# Nanobody design against a Helicobacter nucleotidyltransferase family protein

The target is a nucleotidyltransferase family protein from Helicobacter.

Target sequence: MRSELYLAYQKTTKGREMTTEQNNILSYLAVLKPELEKVGVTKLGLFGSYAKGNTHHNSDIDIVYEIDFDRFKNTIGGGFKYLVFFDKLQQQIQQQFNTDVDLCDASSMPLDKKETLLQGAIYV

Starting nanobody, numbered sequentially along the chain: QVQLQESGGGLVQPGGSLRLSCAASGFTISNYIMGWVRQAPGEGREWVSAIFRNPKMTYYADSVKGRFTIARDNVKNTLYLLMDSLKSDDTAVYYCARLDTTNSLFEPETTYWGQGTQVTVSS

Modelled complex:
């Protein structure tokens, strides 16, 4: 786990130095990722100011994910249950880092919008 | 003690509007997922709408999208449901509900609700 996590961070940063904040967040997401995969989460990453390393004291932690909706619906459920699950995930990450978190479902996001909104994203 | 007190129900013609209110006491509503559950005669309970701790995150059942609006007043600790373009199928007892989530992503939630307020849509 830790060796693979360390290697993944080095690969995702492409050789640039990472802040302690970035490392802590990415480590936590990497711990979450295997459990989220069981219910259909196919991508999980950090984007926005925290991924770029230019945060302010008011900056939110921006988390992107993609899901296989059929698998998620068959394990957790759709509609209300989908929203409850990701609200719980948001709260869990907010409590871990004592910082506001925004979750972004990019499963149906057009490619041109991904290229602009998710520029610099680091996936675990 | 946790209390949820619904009001604002009544008899209304099809196409009419109602605003339901839920006065909450014993807890701060912005710390919870709050919503409205309805039960028509002989049917199960259905989540109609919810507002999450992040208030930009809202849920509406497909049957009410575009007609109902949920709102939260944190100063008055009160939840609202604005119901427009009411139909006979909206006839039900409407319950204010608090969903208690756990610290585990995979554990089920507990729901608390009030006594309900009757909404009747009839010509």
């Amino acid at each position: 786990m830790r060796s693979e996590l360390y290697l993944a961070y080095q690969k995702t940063t492409k050789g640039r130095e990472m802040t302690t904040e970035q490392n802590n967040i990415l480590s936590y997401l990497a711990v979450l990722k295997p459990e989220l995969e069981k219910v259909g989460v196919t991508k999980l990453g950090l984007f926005g100011s925290y991924a770029k390393g230019n945060t302010h004291h008011n900056s939110d932690i921006d988390i992107v994910y993609e899901i296989d909706f059929d698998r998620f619906k068959n394990t957790i459920g759709g509609g209300f249950k989908y929203l409850v699950f990701f609200d719980k995930l948001q709260q869990q990450i907010q409590q871990q880092f004592n910082t506001d978190v925004d979750l972004c479902d990019a499963s149906s996001m057009p490619l041109d919008k991904k290229e602009t909104l998710l520029q610099g994203a680091i996936y675990v | 003690q946790v209390q949820l007190q619904e009001s604002g129900g009544g008899l209304v013609q099809p196409g009419g509007s109602l605003r339901l209110s839920c006065a909450a006491s014993g807890f701060t509503i912005s710390n919870y997922i709050m919503g409205w559950v309805r039960q028509a005669p002989g049917e199960g309970r259905e989540w109609v709408s919810a507002i999450f701790r992040n208030p930009k995150m809202t849920y509406y059942a497909d049957s009410v999208k575009g007609r109902f609006t949920i709102a939260r007043d944190n100063v008055k600790n009160t939840l609202y449901l604005l119901m427009d373009s009411l139909k006979s199928d909206d006839t039900a007892v409407y319950y204010c509900a608090r969903l208690d989530t756990t610290n585990s992503l995979f554990e089920p939630e507990t729901t608390y609700w009030g006594q309900g307020t009757q909404v009747t849509v009839s010509s």

All structures and binding outcomes described here come from computation, not from experiment.

## 1. L105Q and F106I

With L105Q and F106I in CDR3, the binder is predicted to underperform the running best. Binder Leu105 packs against target Phe85, Lys88 and Leu89; glutamine gives up Lys88 and hydrogen-bonds to target Gln92. Binder Phe106 covers target Glu35, Val39, Ile76 and Phe85, whereas isoleucine only grazes Glu35. The new hydrogen bond probably cannot repay the lost nonpolar contact, and the pair is dropped.

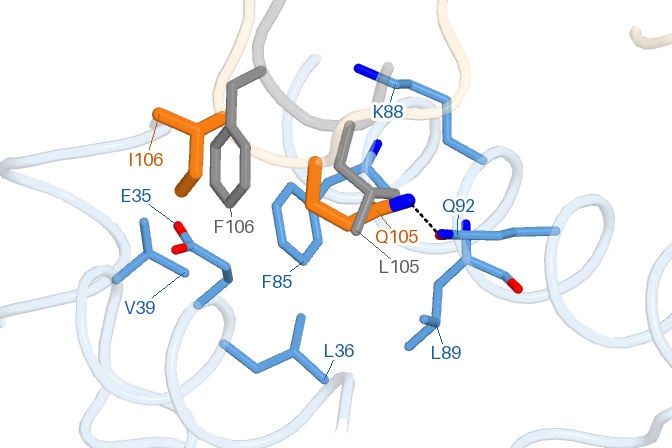
L105Q and F106I, with old side chains in gray, new ones in orange and target residues, including Glu35, Phe85, Leu89 and Gln92, in blue. In every panel, a dashed line is a polar contact in that particular model; some don't hold up in repeat predictions, and the text doesn't count them.

## 2. Y59L

In summary, Y59L is a predicted setback. In CDR2, binder Tyr59 lies against target Gly79, Phe80 and Leu83. Leucine no longer reaches Gly79, while binder Phe52 loses target Phe80 and binder Met57 loses target Leu83. Hydrophobicity alone seems insufficient here, and tyrosine stays.

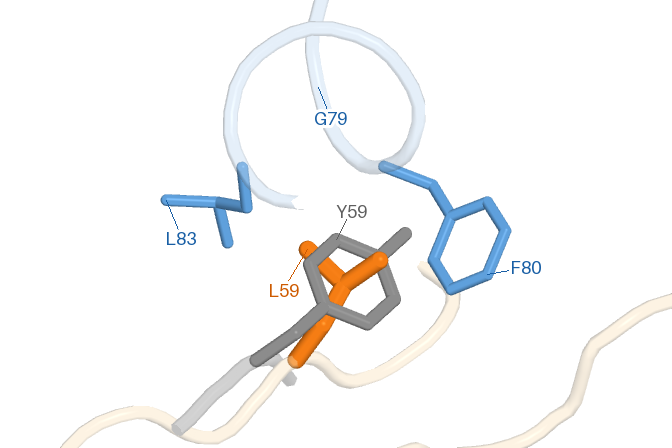
Y59L beside target Gly79, Phe80 and Leu83.

## 3. N54G and T58K

With N54G and T58K, the modelled grip on the target neither tightens nor loosens. Binder position 54 makes no consistent contact as asparagine or glycine, and position 58 only brushes target Leu83 in either form. Both CDR2 sites appear peripheral in this pose, and neither replacement is kept.

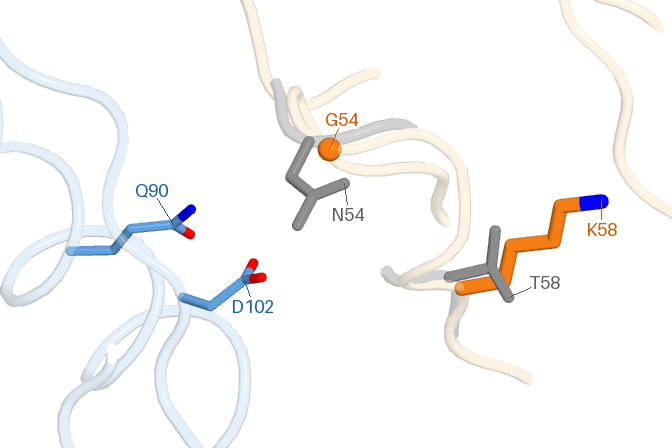
N54G and T58K with target Gln90 and Asp102.

## 4. Y59Q

Y59Q is expected to weaken the complex and is rejected. Like leucine, glutamine retains target Phe80 and Leu83 but misses Gly79. Binder Phe106 also parts from target Ile76. That polar and nonpolar substitutes both fall short suggests a need for the broad tyrosine ring.

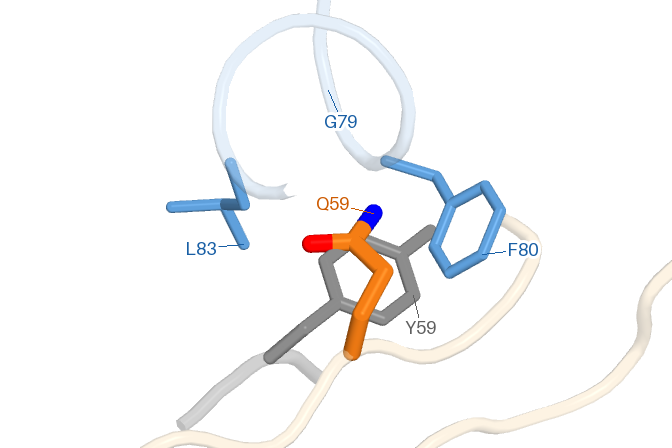
Y59Q beside target Gly79, Phe80 and Leu83.

## 5. Y59R

The outcome of Y59R is a predicted loss of binding. Of the tyrosine's target partners, arginine holds only Leu83. Binder Phe52 loses target Phe80 and Val84, and binder Met57 loses Leu83, although binder Asn103 gains a hydrogen bond to target Lys88. A flexible, charged side chain probably suits this nonpolar patch poorly, and Tyr59 remains in the binder.

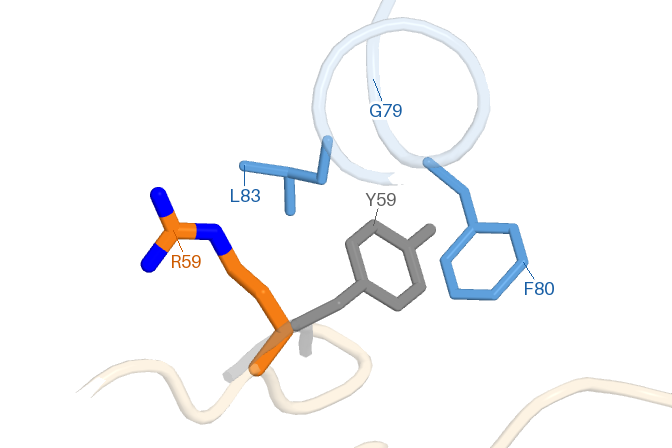
Y59R beside target Gly79, Phe80 and Leu83.

## 6. T102R and L105N

Introducing T102R and L105N gives a decline in computed binding. Binder Thr102 lightly touches target Lys88, and arginine finds no lasting partner. Binder Asn105 merely skims target Lys88 and Gln92, abandoning the leucine's contacts with Phe85 and Leu89, and binder Phe106 loses target Glu35. Lost CDR3 packing is the likely cause, though the replacements are not separated. Both are discarded.

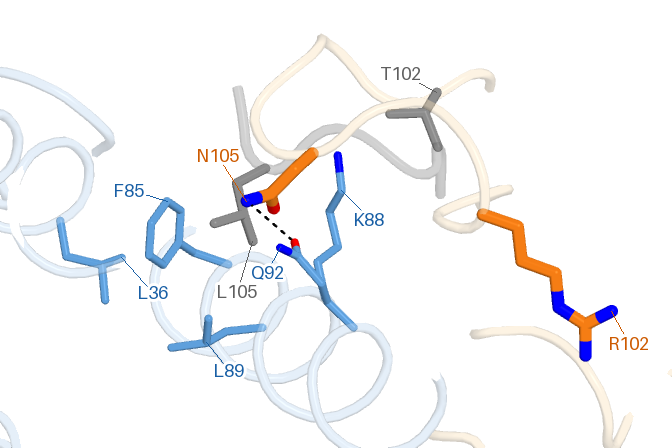
T102R and L105N near target Phe85, Lys88, Leu89 and Gln92.

## 7. L105D

Assessed alone, L105D is predicted to underperform the running best. Aspartate reduces the leucine's packing to a faint contact with target Lys88 and forms no salt bridge with it. Binder Phe106 loses target Val39 and Ile76, while binder Asn103 gains a hydrogen bond to target Gln95. Despite the nearby positive charge, this site appears to prefer a hydrophobic residue, and leucine stays.

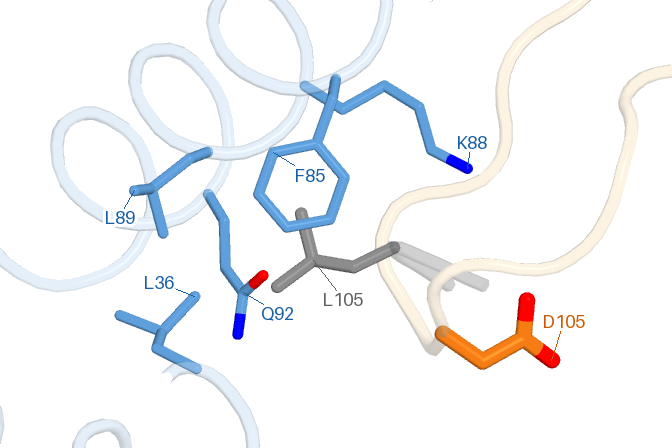
L105D near target Leu36, Phe85, Lys88 and Leu89.

## 8. P55I and F106L

Taken together, P55I and F106L amount to a predicted improvement and give the new running best. In CDR2, binder Pro55 has no stable contact, whereas isoleucine rests against target Leu83 and Asp87 and hydrogen-bonds to Asp87 through its backbone. Proline lacks the amide hydrogen that other residues can donate. Binder Leu106 keeps only target Glu35 among the phenylalanine's packing partners. The contacts point toward position 55 as the source of the gain, but no variant isolates it.

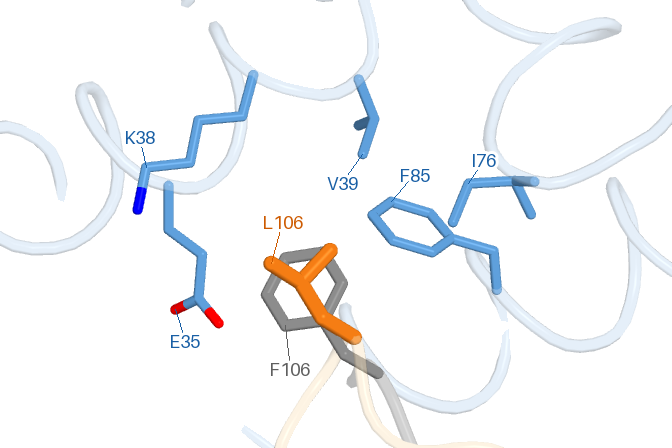
F106L with target Glu35, Lys38, Val39, Ile76 and Phe85.

## 9. F52W and L99F

With F52W and L99F, the modelled grip loosens. Binder Phe52 spans Phe80, Leu83, Val84 and Asp87 on a target helix, but tryptophan retains only Leu83. In CDR3, binder Phe99 keeps the leucine's contact with target Phe80 and loses Val84. Binder Glu109 moves its salt bridge from target Lys88 to Lys81, which binder Trp47 now also contacts. The added bulk may displace the binder along the helix, and the pair is dropped.

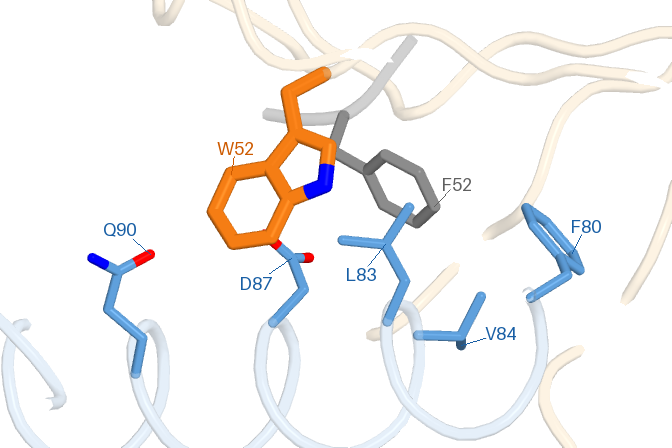
F52W with target Phe80, Leu83, Val84 and Asp87.

## 10. R53Y and L99W

R53Y with L99W is expected to weaken the complex greatly, and neither is kept. Binder Arg53 forms a salt bridge with target Asp87 and leans on Gln91; tyrosine hydrogen-bonds to both but has no charge. Binder Trp99, like leucine, contacts target Phe80 and Val84. The missing charge pair or crowding by tryptophan may contribute, but the contacts do not explain so large a loss.

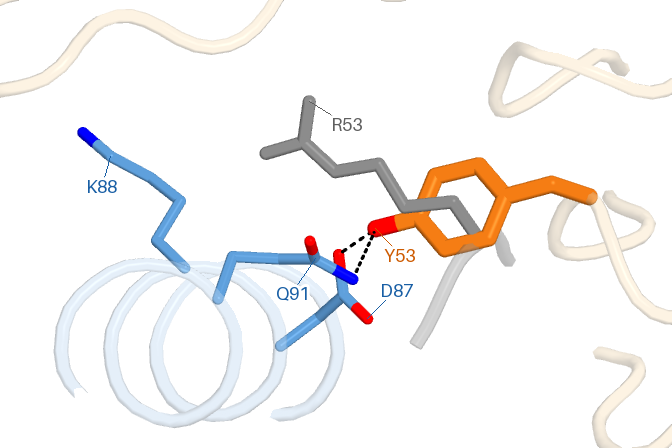
R53Y with target Asp87, Lys88 and Gln91.

## 11. T101F

The outcome of T101F is no real change in predicted binding. In CDR3, binder Thr101 sits against target Lys88, and phenylalanine adds Val84. Binder Glu109, however, loses Val84 and trades its salt bridge with Lys88 for one with target Lys81. These changes plausibly cancel, and the running best is unchanged.

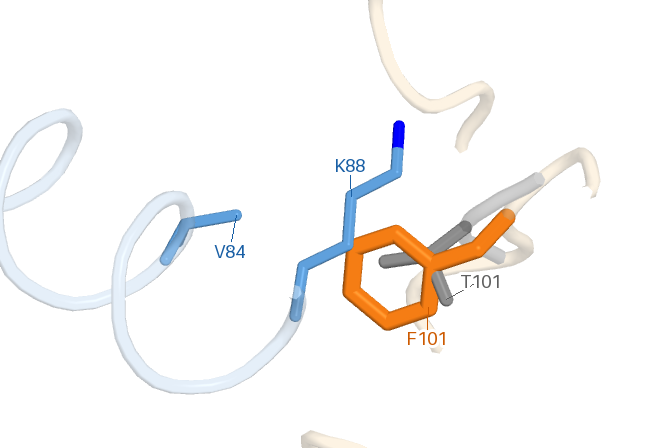
T101F with target Val84 and Lys88.

## 12. I33T

Introducing I33T brings an improvement in computed binding, and it is carried forward. In CDR1, binder Ile33 packs against target Val84 and Asp87, while threonine only just reaches Asp87. Binder Arg53 also loses its salt bridge with Asp87 and its contact with target Gln91. These losses do not account for the gain, although a smaller, polar neighbor may suit the target's carboxylate.

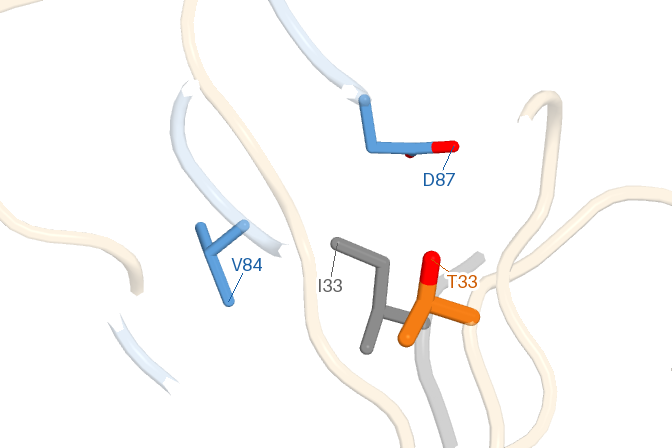
I33T with target Val84 and Asp87.

## 13. T33H and L106R

With T33H and L106R, the binder is predicted to underperform the running best by a wide margin. Binder His33, like threonine, only grazes target Asp87. Binder Leu106 sits loosely by target Glu35, Val39, Ile76, Phe85 and Lys88; arginine forms a salt bridge with Glu35 but approaches the positive target Lys38. Binder Asn54, by now hydrogen-bonded to Asp87, loses those bonds. Repulsion and a disturbed CDR2 may both matter, and the pair is rejected.

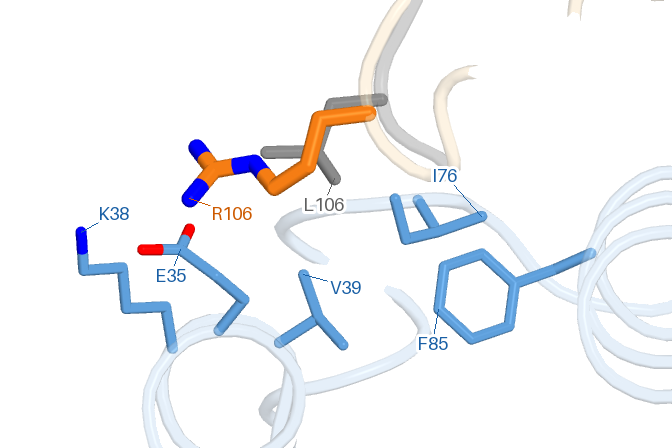
L106R with target Glu35, Lys38, Val39, Ile76 and Phe85.

## 14. F52L

F52L amounts to a predicted setback. Leucine preserves contact with target Leu83, Val84 and Asp87 but not Phe80. Nearby, binder Ile55 shifts from target Leu83 to Phe86, and binder Asn54 loses a hydrogen bond to target Gln94. Since the tryptophan variant also loses Phe80, phenylalanine seems to offer a suitable size and shape, and it stays.

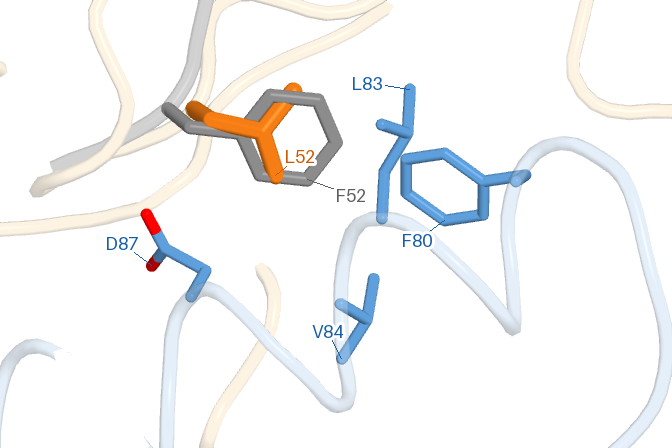
F52L with target Phe80, Leu83, Val84 and Asp87.

## 15. T101F

When T101F is made in the binder carrying Thr33, the modelled grip tightens, and the replacement is kept. Where threonine packs only against target Lys88, the ring covers target Asp87, Lys88 and Gln91. Binder Thr33 and Thr102 gain hydrogen bonds to Asp87 and Lys88, respectively. In exchange, binder Tyr59 loses target Gly79, and binder Leu105 loses target Phe85 and a backbone bond to Lys88.

The parent design differs from that of round 11 only by I33T. The smaller residue may let the ring settle differently, this time sparing the salt bridge from binder Glu109 to target Lys88.

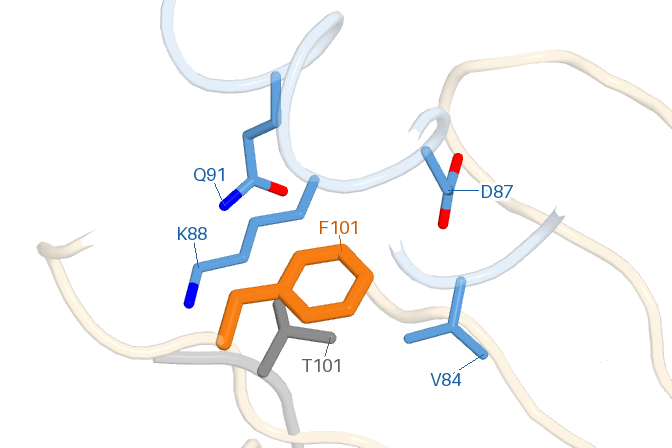
T101F with target Val84, Asp87, Lys88 and Gln91.

## 16. I55E and S104N

I55E with S104N is expected to weaken the complex severely, and both are discarded. Binder Ile55 packs against target Leu83, Asp87 and Gln90, but glutamate holds no consistent contact, and binder Asn54 loses its hydrogen bonds to Asp87. Binder Asn104 lacks the serine's backbone bond to target Lys88. Repulsion between the glutamate and Asp87 is plausible, though either replacement may contribute.

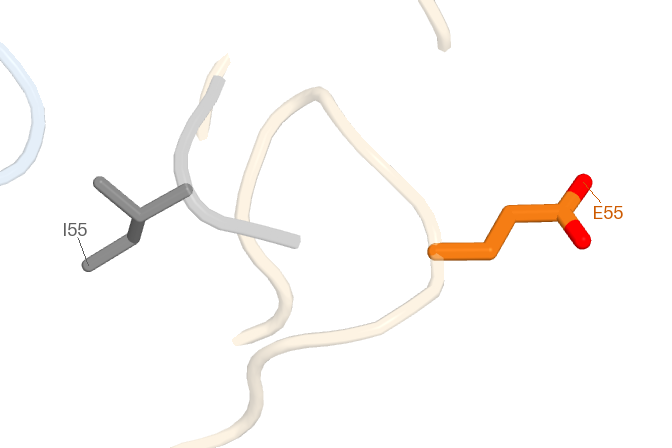
I55E, with the old binder laid onto the new pose and no target residue near enough to draw.

## The final design

The overall best is the design from round 15, carrying I33T, P55I, T101F and F106L. It is predicted to bind far better than the starting nanobody, with a confidently modelled interface.

Final sequence: QVQLQESGGGLVQPGGSLRLSCAASGFTISNYTMGWVRQAPGEGREWVSAIFRNIKMTYYADSVKGRFTIARDNVKNTLYLLMDSLKSDDTAVYYCARLDFTNSLLEPETTYWGQGTQVTVSS

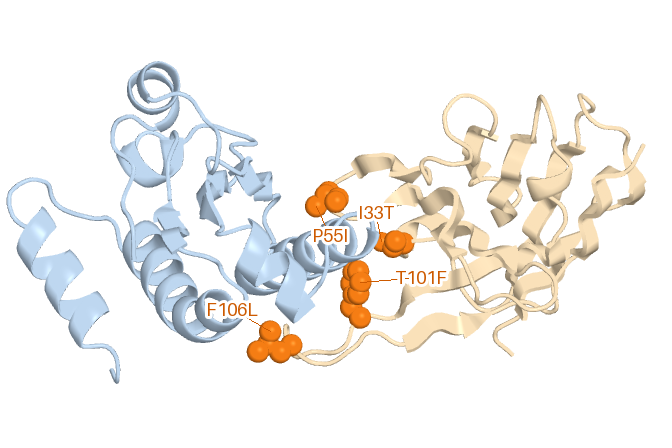
The whole final complex, with the target in pale blue, the binder in pale orange and side chains that differ from the start as orange spheres.

## What the target wants from a binder

The predictions favor well-fitted hydrophobic cover for target Phe80, Leu83 and Val84. Binder Phe52 and Tyr59 supply rings that no tested substitute matches, supported by binder Trp47, Ile55, Met57 and Leu99. Binder position 105, beside target Leu36 and Leu89, likewise favors leucine over polar or acidic residues.

Around target Asp87 and Lys88, they favor hydrogen bonds backed by packing. Binder Thr33, Asn54 and the Ile55 backbone engage Asp87, and the initially idle asparagine also reaches target Gln90, Gln91 and Gln94. Target Lys88 is held by binder Thr102, the backbones of binder Ser104 and Glu107, and the acidic binder Glu109. Phenylalanine at binder position 101 helps when position 33 is threonine, so a neutral replacement can merit retesting in a new background.

The predictions disfavor charge at binder positions 59 and 105. On the weaker evidence of paired replacements, they also disfavor larger rings at 52 and 99, an acid at 55 and arginine at 106.